Substitutions in a minibinder against a DUF2846 protein

The target is a DUF2846 domain-containing protein from Cytophagia.

Target sequence: MPNIFMKKTLIFAFYLAFWIVPLAAYSQNSARLAKVHIYNAAFANIKIKTHPANSKEIVIKSGEYVLIQSSQDSLAFVSGKAVVYLKLEQGRNYYLRVTQSDIGEPILVRRHKVIDEVTEREFQWTLLANDEAFVPKQVFNF

Starting binder sequence: SEEEDDNERIVAEVLKKYKKEFRKLVDQGRASDKEILKIAQKIKKETRKKVGEGDPKRAKRVGNAIVALFFKYVAKVEAKAQ

Predicted starting complex, target first:
């Protein structure tokens, strides 16, 4: 049987190849729209409102990757006290990651979730480490 | 709940251990992307052990959460080195 090191090496190489194809396909389909990629790495689902584009909450399940495409000049993503503001440029990609509360916070706030803008590299590392495909489970147009 | 308390305990223990391993790599000049991703796999493996084989979905959720917090720490350390 192949050892664990050999399996991890093959999986890593496969995920790198997987990486290029999905991103290119999404760019080709919506070249003019800004794209906001969101991954929920927290324990529980998160409900996010976007302003000004959407009055309804979207739900992103724990471990779920969603894509928001938008022609807006800007969007704010709000969940409780967590807020991220993005100034959007057409044709650009933006990456958000939802995590549990900061490591240094008291245990009493452990259910608090944080939304951070991250680099493409950090986003892809998170998906890769979680064995997730680089294909969103849900796509929204705001 | 008791499950949520146990999840937080596992997060704290595993994250502390692997932050320390990462800092050793940084001090040795060995903190490559490959080594960082290797630590992420160790996190997933250790989390499965601590959660137990009877709850694979929970093990996945907790492991994913720790990995994300670990990558947040890596990014913070890299930013300070710039």
């Amino acid at each position: 049987m192949p050892n664990i090191f050999m399996k991890k090496t093959l999986i890593f190489a496969f995920y790198l190849a997987f990486w290029i194809v999905p991103l290119a396909a999404y760019s080709q389909n919506s070249a003019r729209l800004a794209k906001v990629h969101i991954y929920n790495a927290a324990f529980a689902n998160i409900k996010i409102k976007t302003h000004p584009a959407n009055s309804k909450e979207i739900v992103i399940k724990s471990g779920e990757y969603v894509l928001i495409q938008s022609s807006q000049d800007s969007l704010a993503f709000v969940s409780g006290k967590a807020v991220v503001y993005l100034k959007l440029e057409q044709g650009r990609n933006y990456y958000l990651r939802v995590t549990q509360s900061d490591i240094g916070e008291p245990i009493l706030v452990r259910r608090h979730k944080v939304i951070d803008e991250v680099t493409e590299r950090e986003f892809q590392w998170t998906l890769l480490a979680n064995d997730e495909a680089f294909v969103p489970k849900q796509v929204f147009n705001f | 709940s008791e499950e949520e308390d146990d999840n937080e305990r596992i997060v704290a223990e595993v994250l502390k251990k692997y932050k320390k391993e990462f800092r050793k790599l940084v001090d040795q000049g060995r903190a490559s992307d490959k080594e960082i991703l290797k630590i992420a796999q160790k996190i997933k493996k250790e989390t499965r052990k601590k959660v137990g084989e009877g709850d694979p979905k929970r093990a996945k959720r907790v492991g994913n959460a720790i990995v994300a917090l670990f990558f947040k720490y890596v990014a913070k350390v890299e930013a300070k080195a710039q």

All structures and binding outcomes here are computed predictions, not measurements.

The first mutant combines p.Lys44Glu, p.Ala65Val and p.Phe71Glu. Binder Lys44 bonds to the target's Ala129 backbone and Asp131, Ala65 meets target Phe43, and Phe71 covers target Trp125, Thr126 and Ala129. In this binder, the substitutions reduce predicted binding relative to the start, our baseline. No reliable pose emerges. Reversing a salt-bridging charge and putting a carboxylate against a largely nonpolar patch could both hurt.

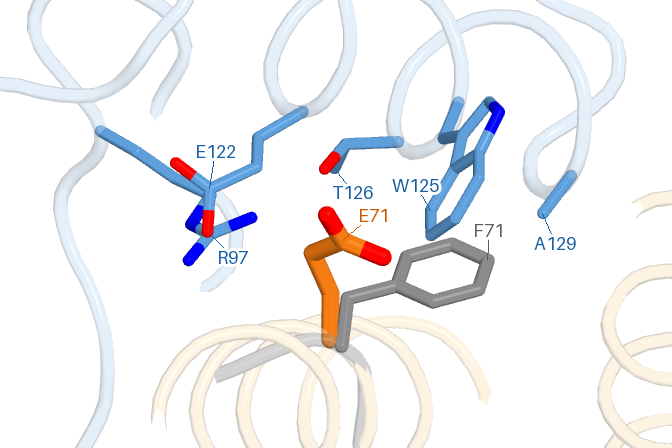
p.Phe71Glu on the baseline pose near target Trp125, Thr126 and Ala129, with the old side chain gray, the new one orange and target residues blue. The close-ups each come from a single predicted structure, whose polar contacts are dashed; the text counts only contacts that most of the models share.

Next come p.Asp5Tyr, p.Val62Met and p.Lys72Glu. Binder Asp5 pairs with target Arg110, Val62 grazes target Phe43, and Lys72 pairs with target Asp116. This mutant is a weaker predicted hit than the baseline. Its placement is uncertain, but glutamate facing the target's aspartate would turn attraction into repulsion.

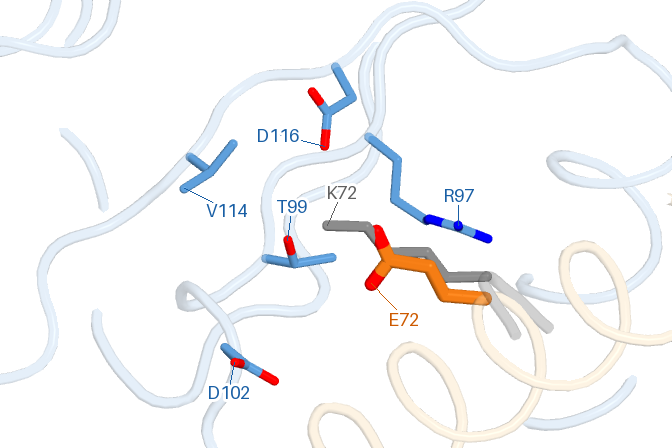
p.Lys72Glu with target Arg97, Asp102 and Asp116.

In p.Val67Glu, p.Leu69Tyr and p.Phe71Lys, all on the third helix, the valine brushes target Ala129 and Asn130, the leucine skims target Thr99 to Ser101, and the phenylalanine lies against target Trp125. The predicted verdict is strongly unfavorable. The model finds no dependable arrangement, perhaps because the new charges are costly to bury.

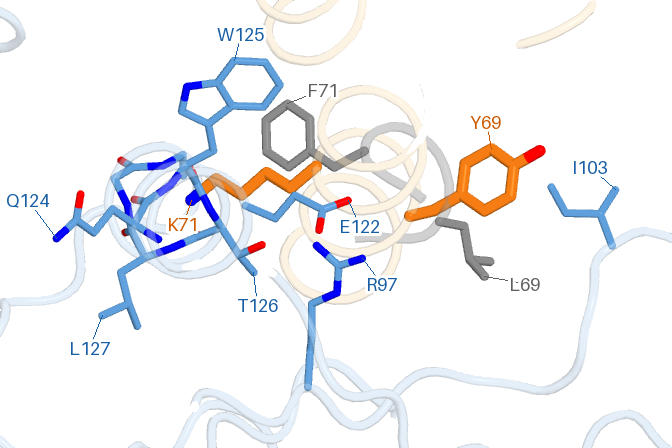
p.Leu69Tyr and p.Phe71Lys on the baseline pose, with target Ile103, Trp125 and Thr126.

Another mutant pairs p.Lys34Glu with p.Phe71His. Binder Lys34 has no lasting target contact, while Phe71 sits on the Trp125 helix of the target. Predicted binding improves greatly, and this becomes the baseline. His71 keeps a ring against target Trp125 and Thr126 and adds a hydrogen bond to Thr126. Binder Leu37 shifts from target Trp125 toward Ala129, and binder Glu8 engages target Arg111. A ring that also satisfies a hydroxyl is an attractive explanation, but Glu34, though it makes no steady contact, may share the credit.

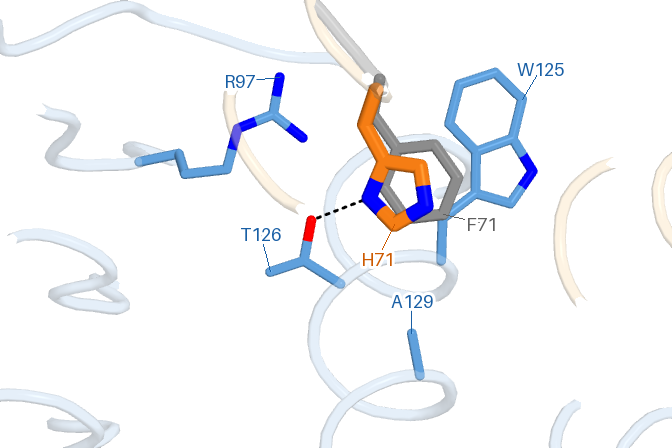
p.Phe71His with target Arg97, Trp125, Thr126 and Ala129.

On the first helix we have p.Asp5Glu, p.Ala12Leu and p.Leu15Glu. Binder Asp5 now pairs with target Arg111, and the other positions make no consistent contact. The short version is likely much worse binding. The pose is unresolved and the contacts offer little explanation, though the changes at 12 and 15 might disturb the binder's own packing.

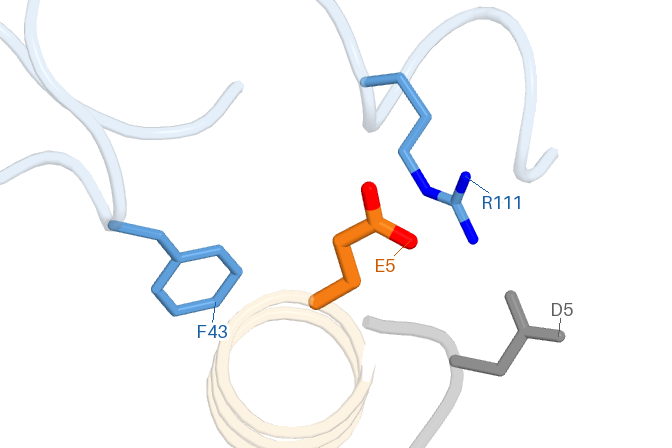
p.Asp5Glu on the baseline pose, with target Phe43 and Arg111.

Take p.Arg61Leu, p.Asn64Tyr and p.Leu69His together. Binder Arg61 lightly contacts target Phe43 and Ser62, Asn64 rests on target Asn130, and Leu69 on target Gln100. These substitutions sharply reduce predicted binding. No convincing complex forms, and new rings along this helix may be hard to accommodate.

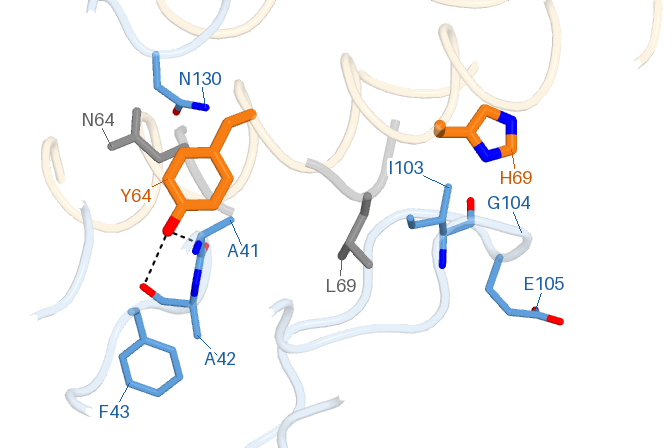
p.Asn64Tyr and p.Leu69His with target Phe43, Ile103 and Asn130.

The next set is p.Asp33Glu, p.Asn64Met and p.His71Asp. Binder Asp33 pairs with target Arg121, Asn64 meets target Asn130, and His71 bonds to target Thr126. The result is a far weaker predicted hit than the baseline. In a different pose, Glu33 keeps its salt bridge and reaches target Trp125, Met64 meets target Ala41, and Asp71 pairs with target Arg97 but lies near target Glu122. That repulsion and the missing ring plausibly outweigh the new pairing.

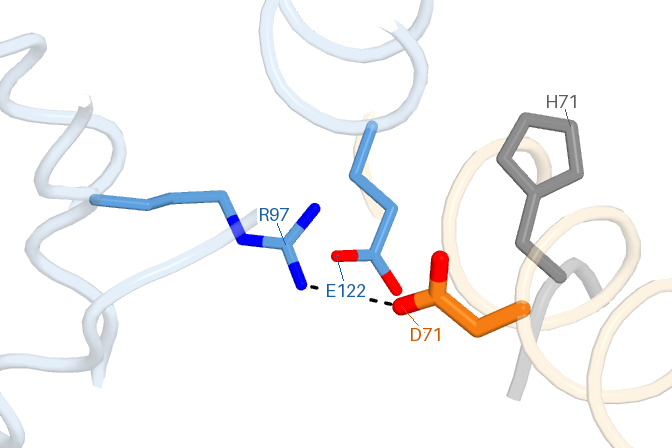
p.His71Asp, with the old binder laid onto the new pose, beside target Arg97 and Glu122.

With p.Glu34Arg, p.Asn64Ala and p.Leu69Arg, the binder changes a residue without a regular partner and those touching target Asn130 and Gln100. The computed verdict is heavily unfavorable. Docking is uncertain. Added positive charge might suit this arginine-bearing surface poorly, although the smaller side chain at 64 could also matter.

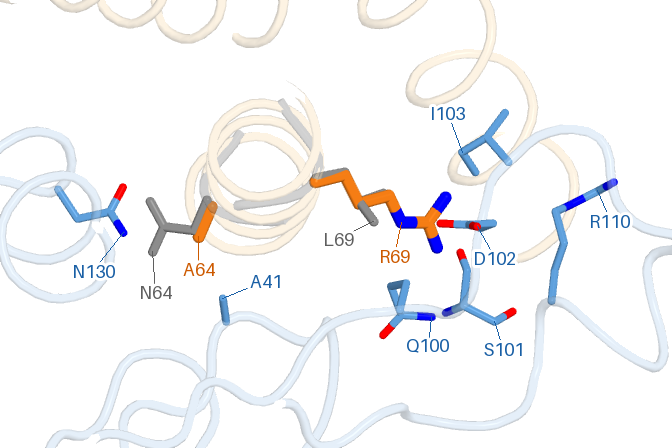
p.Leu69Arg and p.Asn64Ala on the baseline pose, with target Gln100, Arg110 and Asn130.

Then come p.Glu4Phe, p.Leu15Phe and p.Val74Ile. Binder Glu4 forms a salt bridge with target Arg111, Leu15 has no steady partner, and Val74 leans on target Trp125. Predicted binding worsens markedly. No pose is trustworthy, but phenylalanine cannot replace the salt bridge, and isoleucine may crowd the tryptophan.

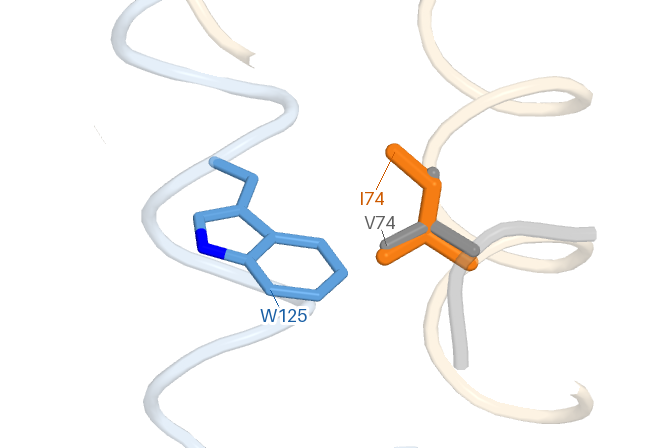
p.Val74Ile on the baseline pose, beside target Trp125.

Consider p.Glu4Met, p.Glu34Lys and p.Arg61Gln. Binder Glu4 holds target Arg111, Glu34 stays clear of the target, and Arg61 skirts target Phe43 and Ser62. In short, binding is likely much worse. The model cannot settle on a placement. Losing the acid at 4 is a plausible cause, and the accompanying changes prevent us from judging the return to Lys34 alone.

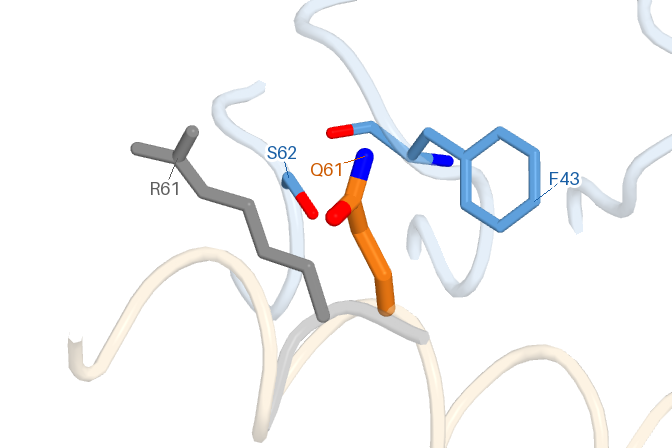
p.Arg61Gln on the baseline pose, with target Phe43 and Ser62.

The pair p.Val74Ala and p.Ala81Gln changes a contact with target Trp125 and a residue near the binder's C-terminus that has no stable partner. These substitutions leave predicted binding about the same, and the baseline stays. Ala74 still reaches the tryptophan and Gln81 remains unengaged, so a methyl group appears sufficient at 74.

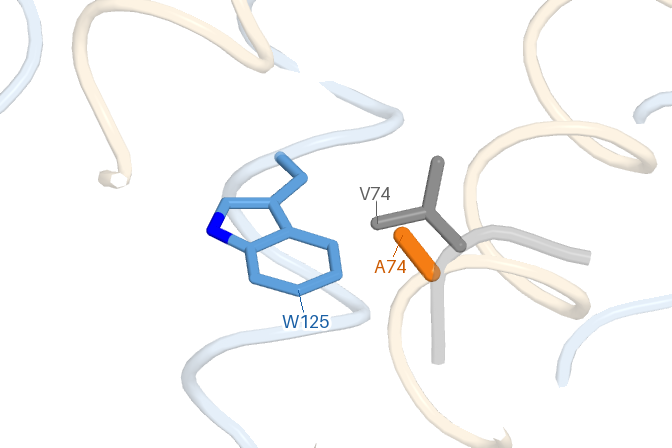
p.Val74Ala beside target Trp125.

In p.Glu4Leu with p.Leu69Trp, the original side chains contact target Arg111 and Gln100, respectively. This is a much weaker predicted hit than the baseline. It has no well-defined pose. Leucine forfeits the salt bridge, and tryptophan may be too bulky beside the target's Gln100.

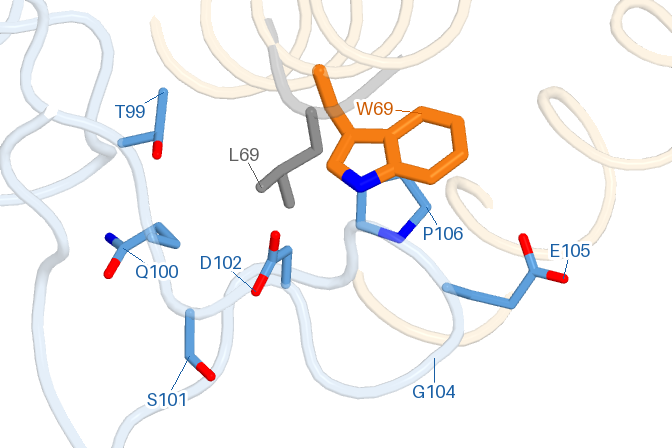
p.Leu69Trp with target Thr99, Gln100, Asp102 and Pro106.

Now take p.Ser1Trp and p.His71Trp. Binder Ser1 just reaches target Arg111, and His71 contacts target Trp125 and Thr126. The modelled verdict is decidedly unfavorable. Trp1 finds no lasting partner, and Trp71 touches the same residues as histidine but without the hydrogen bond. Binder Leu37 regains target Trp125, while binder Val11, Val74 and Ala75 lose target Phe43, Trp125 and Glu122, respectively. The larger ring may wedge the surfaces apart.

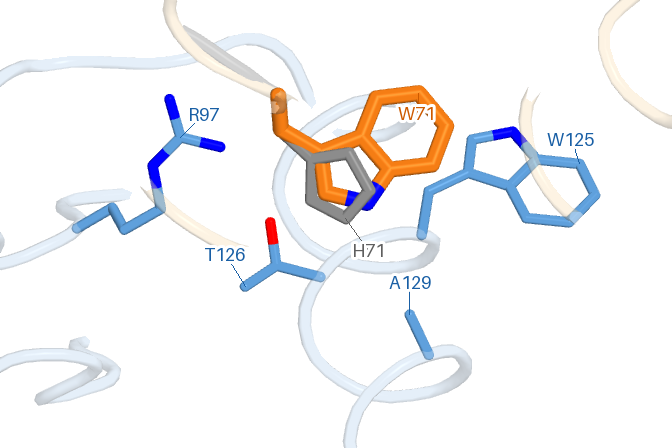
p.His71Trp with target Arg97, Trp125, Thr126 and Ala129.

The following mutant carries p.Glu4Asp, p.Val11Ile and p.Lys72Tyr. Binder Glu4 pairs with target Arg111, Val11 touches target Phe43, and Lys72 bridges target Asp102 and Asp116. Expected binding worsens greatly. The complex is poorly determined, but tyrosine would leave those aspartates without their countercharge, and the shorter acid at 4 may reach less well.

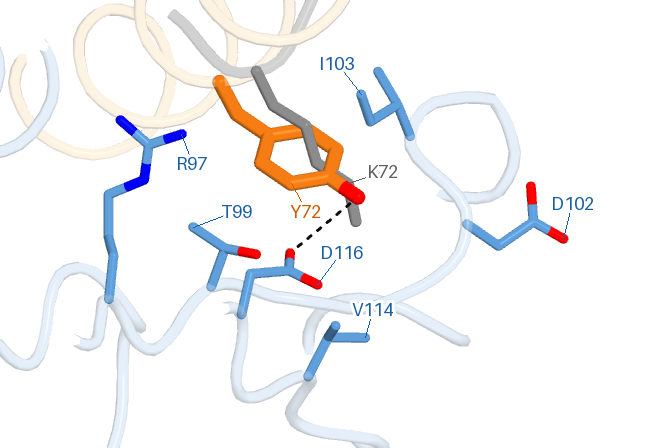
p.Lys72Tyr with target Arg97, Asp102 and Asp116.

Next are p.Asn7Asp, p.Gln41Glu and p.Leu69Arg. Binder Asn7 lies against target Phe43, Gln41 grazes target Ala129, and Leu69 meets target Gln100. The upshot is likely far worse binding. No credible pose appears. Each substitution puts a charge against a neutral partner, which may cost hydration without compensation.

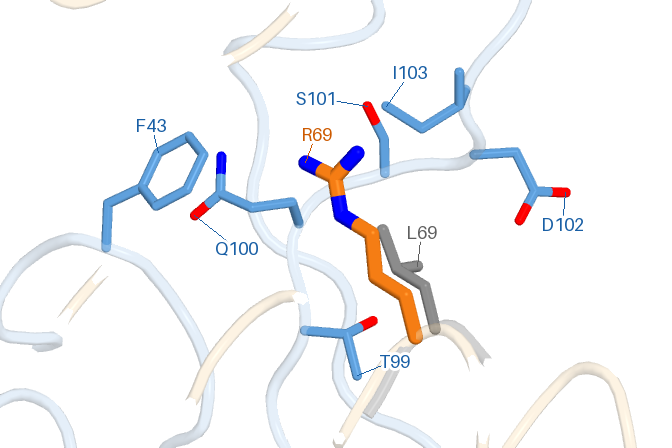
p.Leu69Arg on the baseline pose, with target Phe43, Gln100 and Asp102.

The substitutions p.Asp33Trp and p.Lys72Arg alter the binder's salt bridges to target Arg121 and to target Asp102 and Asp116, respectively. Together they greatly reduce predicted binding. The pose shifts, with Trp33 against target Phe12 and Trp125, and Arg72 touching target Thr99 and keeping Asp116. Binder Lys19 picks up target Asp102, but His71 loses target Thr126. The new contacts apparently cannot repay the loss of that hydrogen bond and the Arg121 pairing.

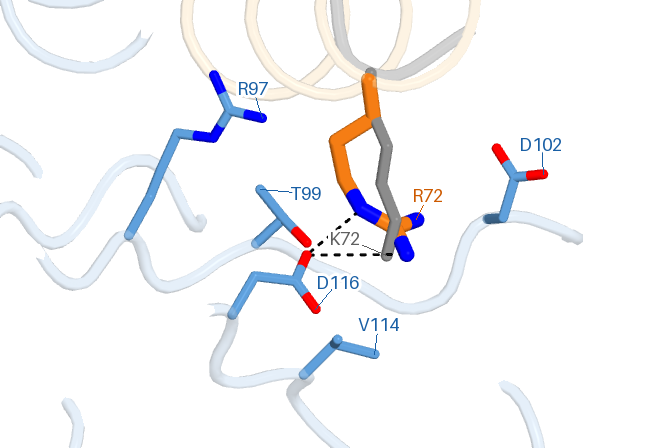
p.Lys72Arg, with the old binder laid onto the new pose, near target Thr99, Asp102 and Asp116.

A related mutant combines p.Asp33Ser with p.Lys72Arg, at the same salt-bridging positions. It is a far weaker predicted hit than the baseline. Its docking is unresolved. Serine is small, so lost charge at 33 is a likelier common cause than bulk, although the shared Arg72 could be responsible in both mutants.

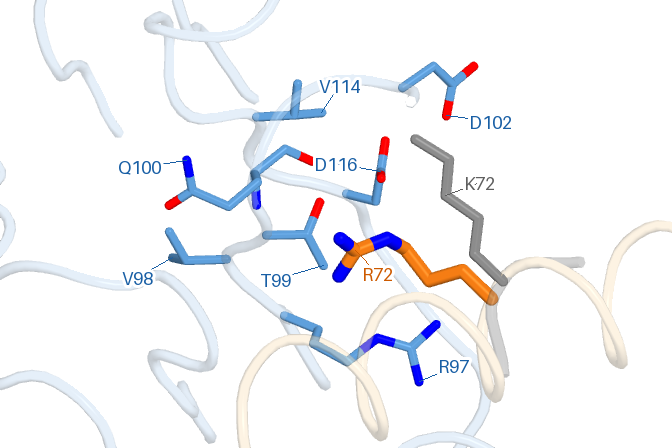
p.Lys72Arg on the baseline pose, with target Arg97, Asp102 and Asp116.

We turn to p.Asp5Ser, p.Leu37Ala and p.Asn64Leu. Binder Asp5 pairs with target Arg111, Leu37 covers target Leu128 and Ala129, and Asn64 meets target Asn130. The predicted verdict is neutral, so the baseline stands. Ser5 hydrogen-bonds to the arginine, Ala37 loses contact, and Leu64 settles against target Tyr39 and Ala41. Binder Glu8 and His71 lose some packing, and the gains and losses may simply cancel.

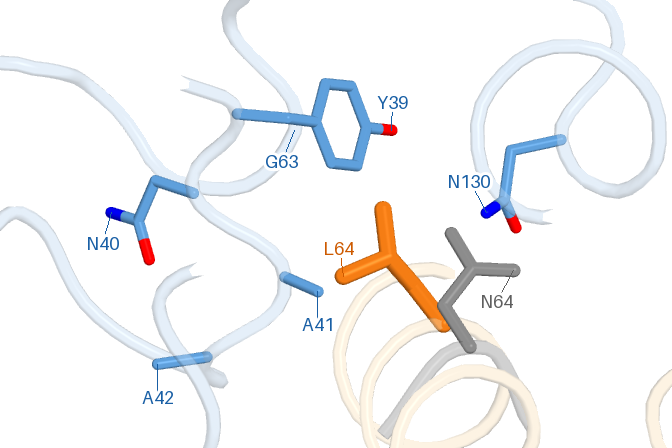
p.Asn64Leu with target Tyr39, Ala41 and Asn130.

Another mutant brings together p.Phe22Tyr, p.Ala68Gly and p.Val74Ala. Binder Phe22 has no steady target contact, Ala68 lightly touches target Ala41, Arg97, Thr99 and Thr126, and Val74 meets target Trp125. Predicted binding improves, making this the baseline. Tyr22 stays unengaged, Gly68 no longer reaches Thr126, and Ala74 retains Trp125. Binder Asn64 leaves target Asn130 to hydrogen-bond with target Tyr39, and binder Asp33 fits more closely against target Arg121. Smaller side chains may let the third helix seat better. The earlier Ala74 mutant was neutral, which points toward Gly68 or Tyr22, but neither is isolated.

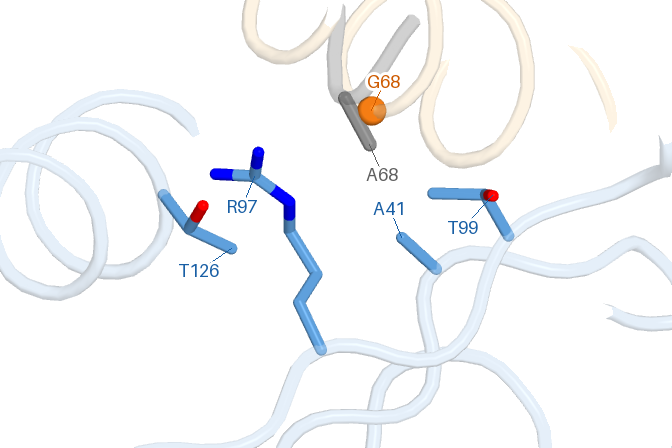
p.Ala68Gly with target Ala41, Arg97, Thr99 and Thr126.

This is the best design overall, carrying p.Phe22Tyr, p.Lys34Glu, p.Ala68Gly, p.Phe71His and p.Val74Ala. It has a confidently modelled interface and is predicted to bind far better than the start.

Final binder sequence: SEEEDDNERIVAEVLKKYKKEYRKLVDQGRASDEEILKIAQKIKKETRKKVGEGDPKRAKRVGNAIVGLFHKYAAKVEAKAQ

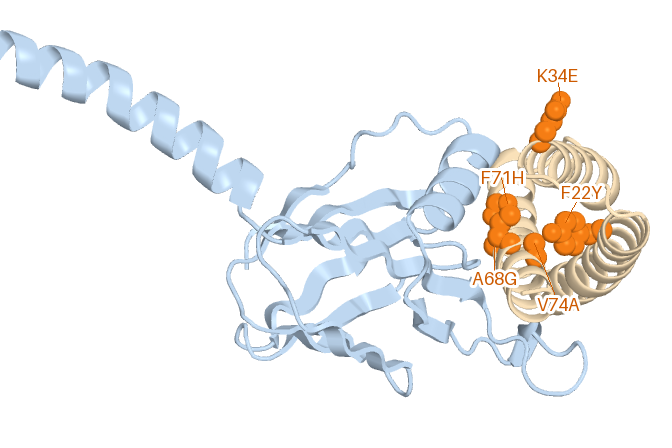
The final complex, with the target pale blue, the binder pale orange and side chains that differ from the start as orange spheres.

The predictions favor a binder that surrounds target Trp125 with modest side chains: Ile36, Ala74 and His71, whose ring also hydrogen-bonds to target Thr126. Target Phe43 takes binder Asn7, Val11, Arg61, Val62 and Ala65. Between these patches, the favored design has glycine at 68, leucine at 69 against target Gln100, and Asn64 bonded to target Tyr39, Asn40 and Ser62, though leucine at 64 appears tolerable. Complementary charges line the edges, with binder Glu4 and Glu8 at target Arg111, Asp33 and Glu78 at target Arg121, Lys44 at target Asp131, and Lys72 at target Asp116.

The predictions disfavor acids, lysine or tryptophan at binder position 71, rings or arginine at 69, and replacement of Glu4, Asp33 or Lys72, even with the same charge. Every mutant carries several substitutions, so these preferences rest on recurring patterns rather than isolated effects.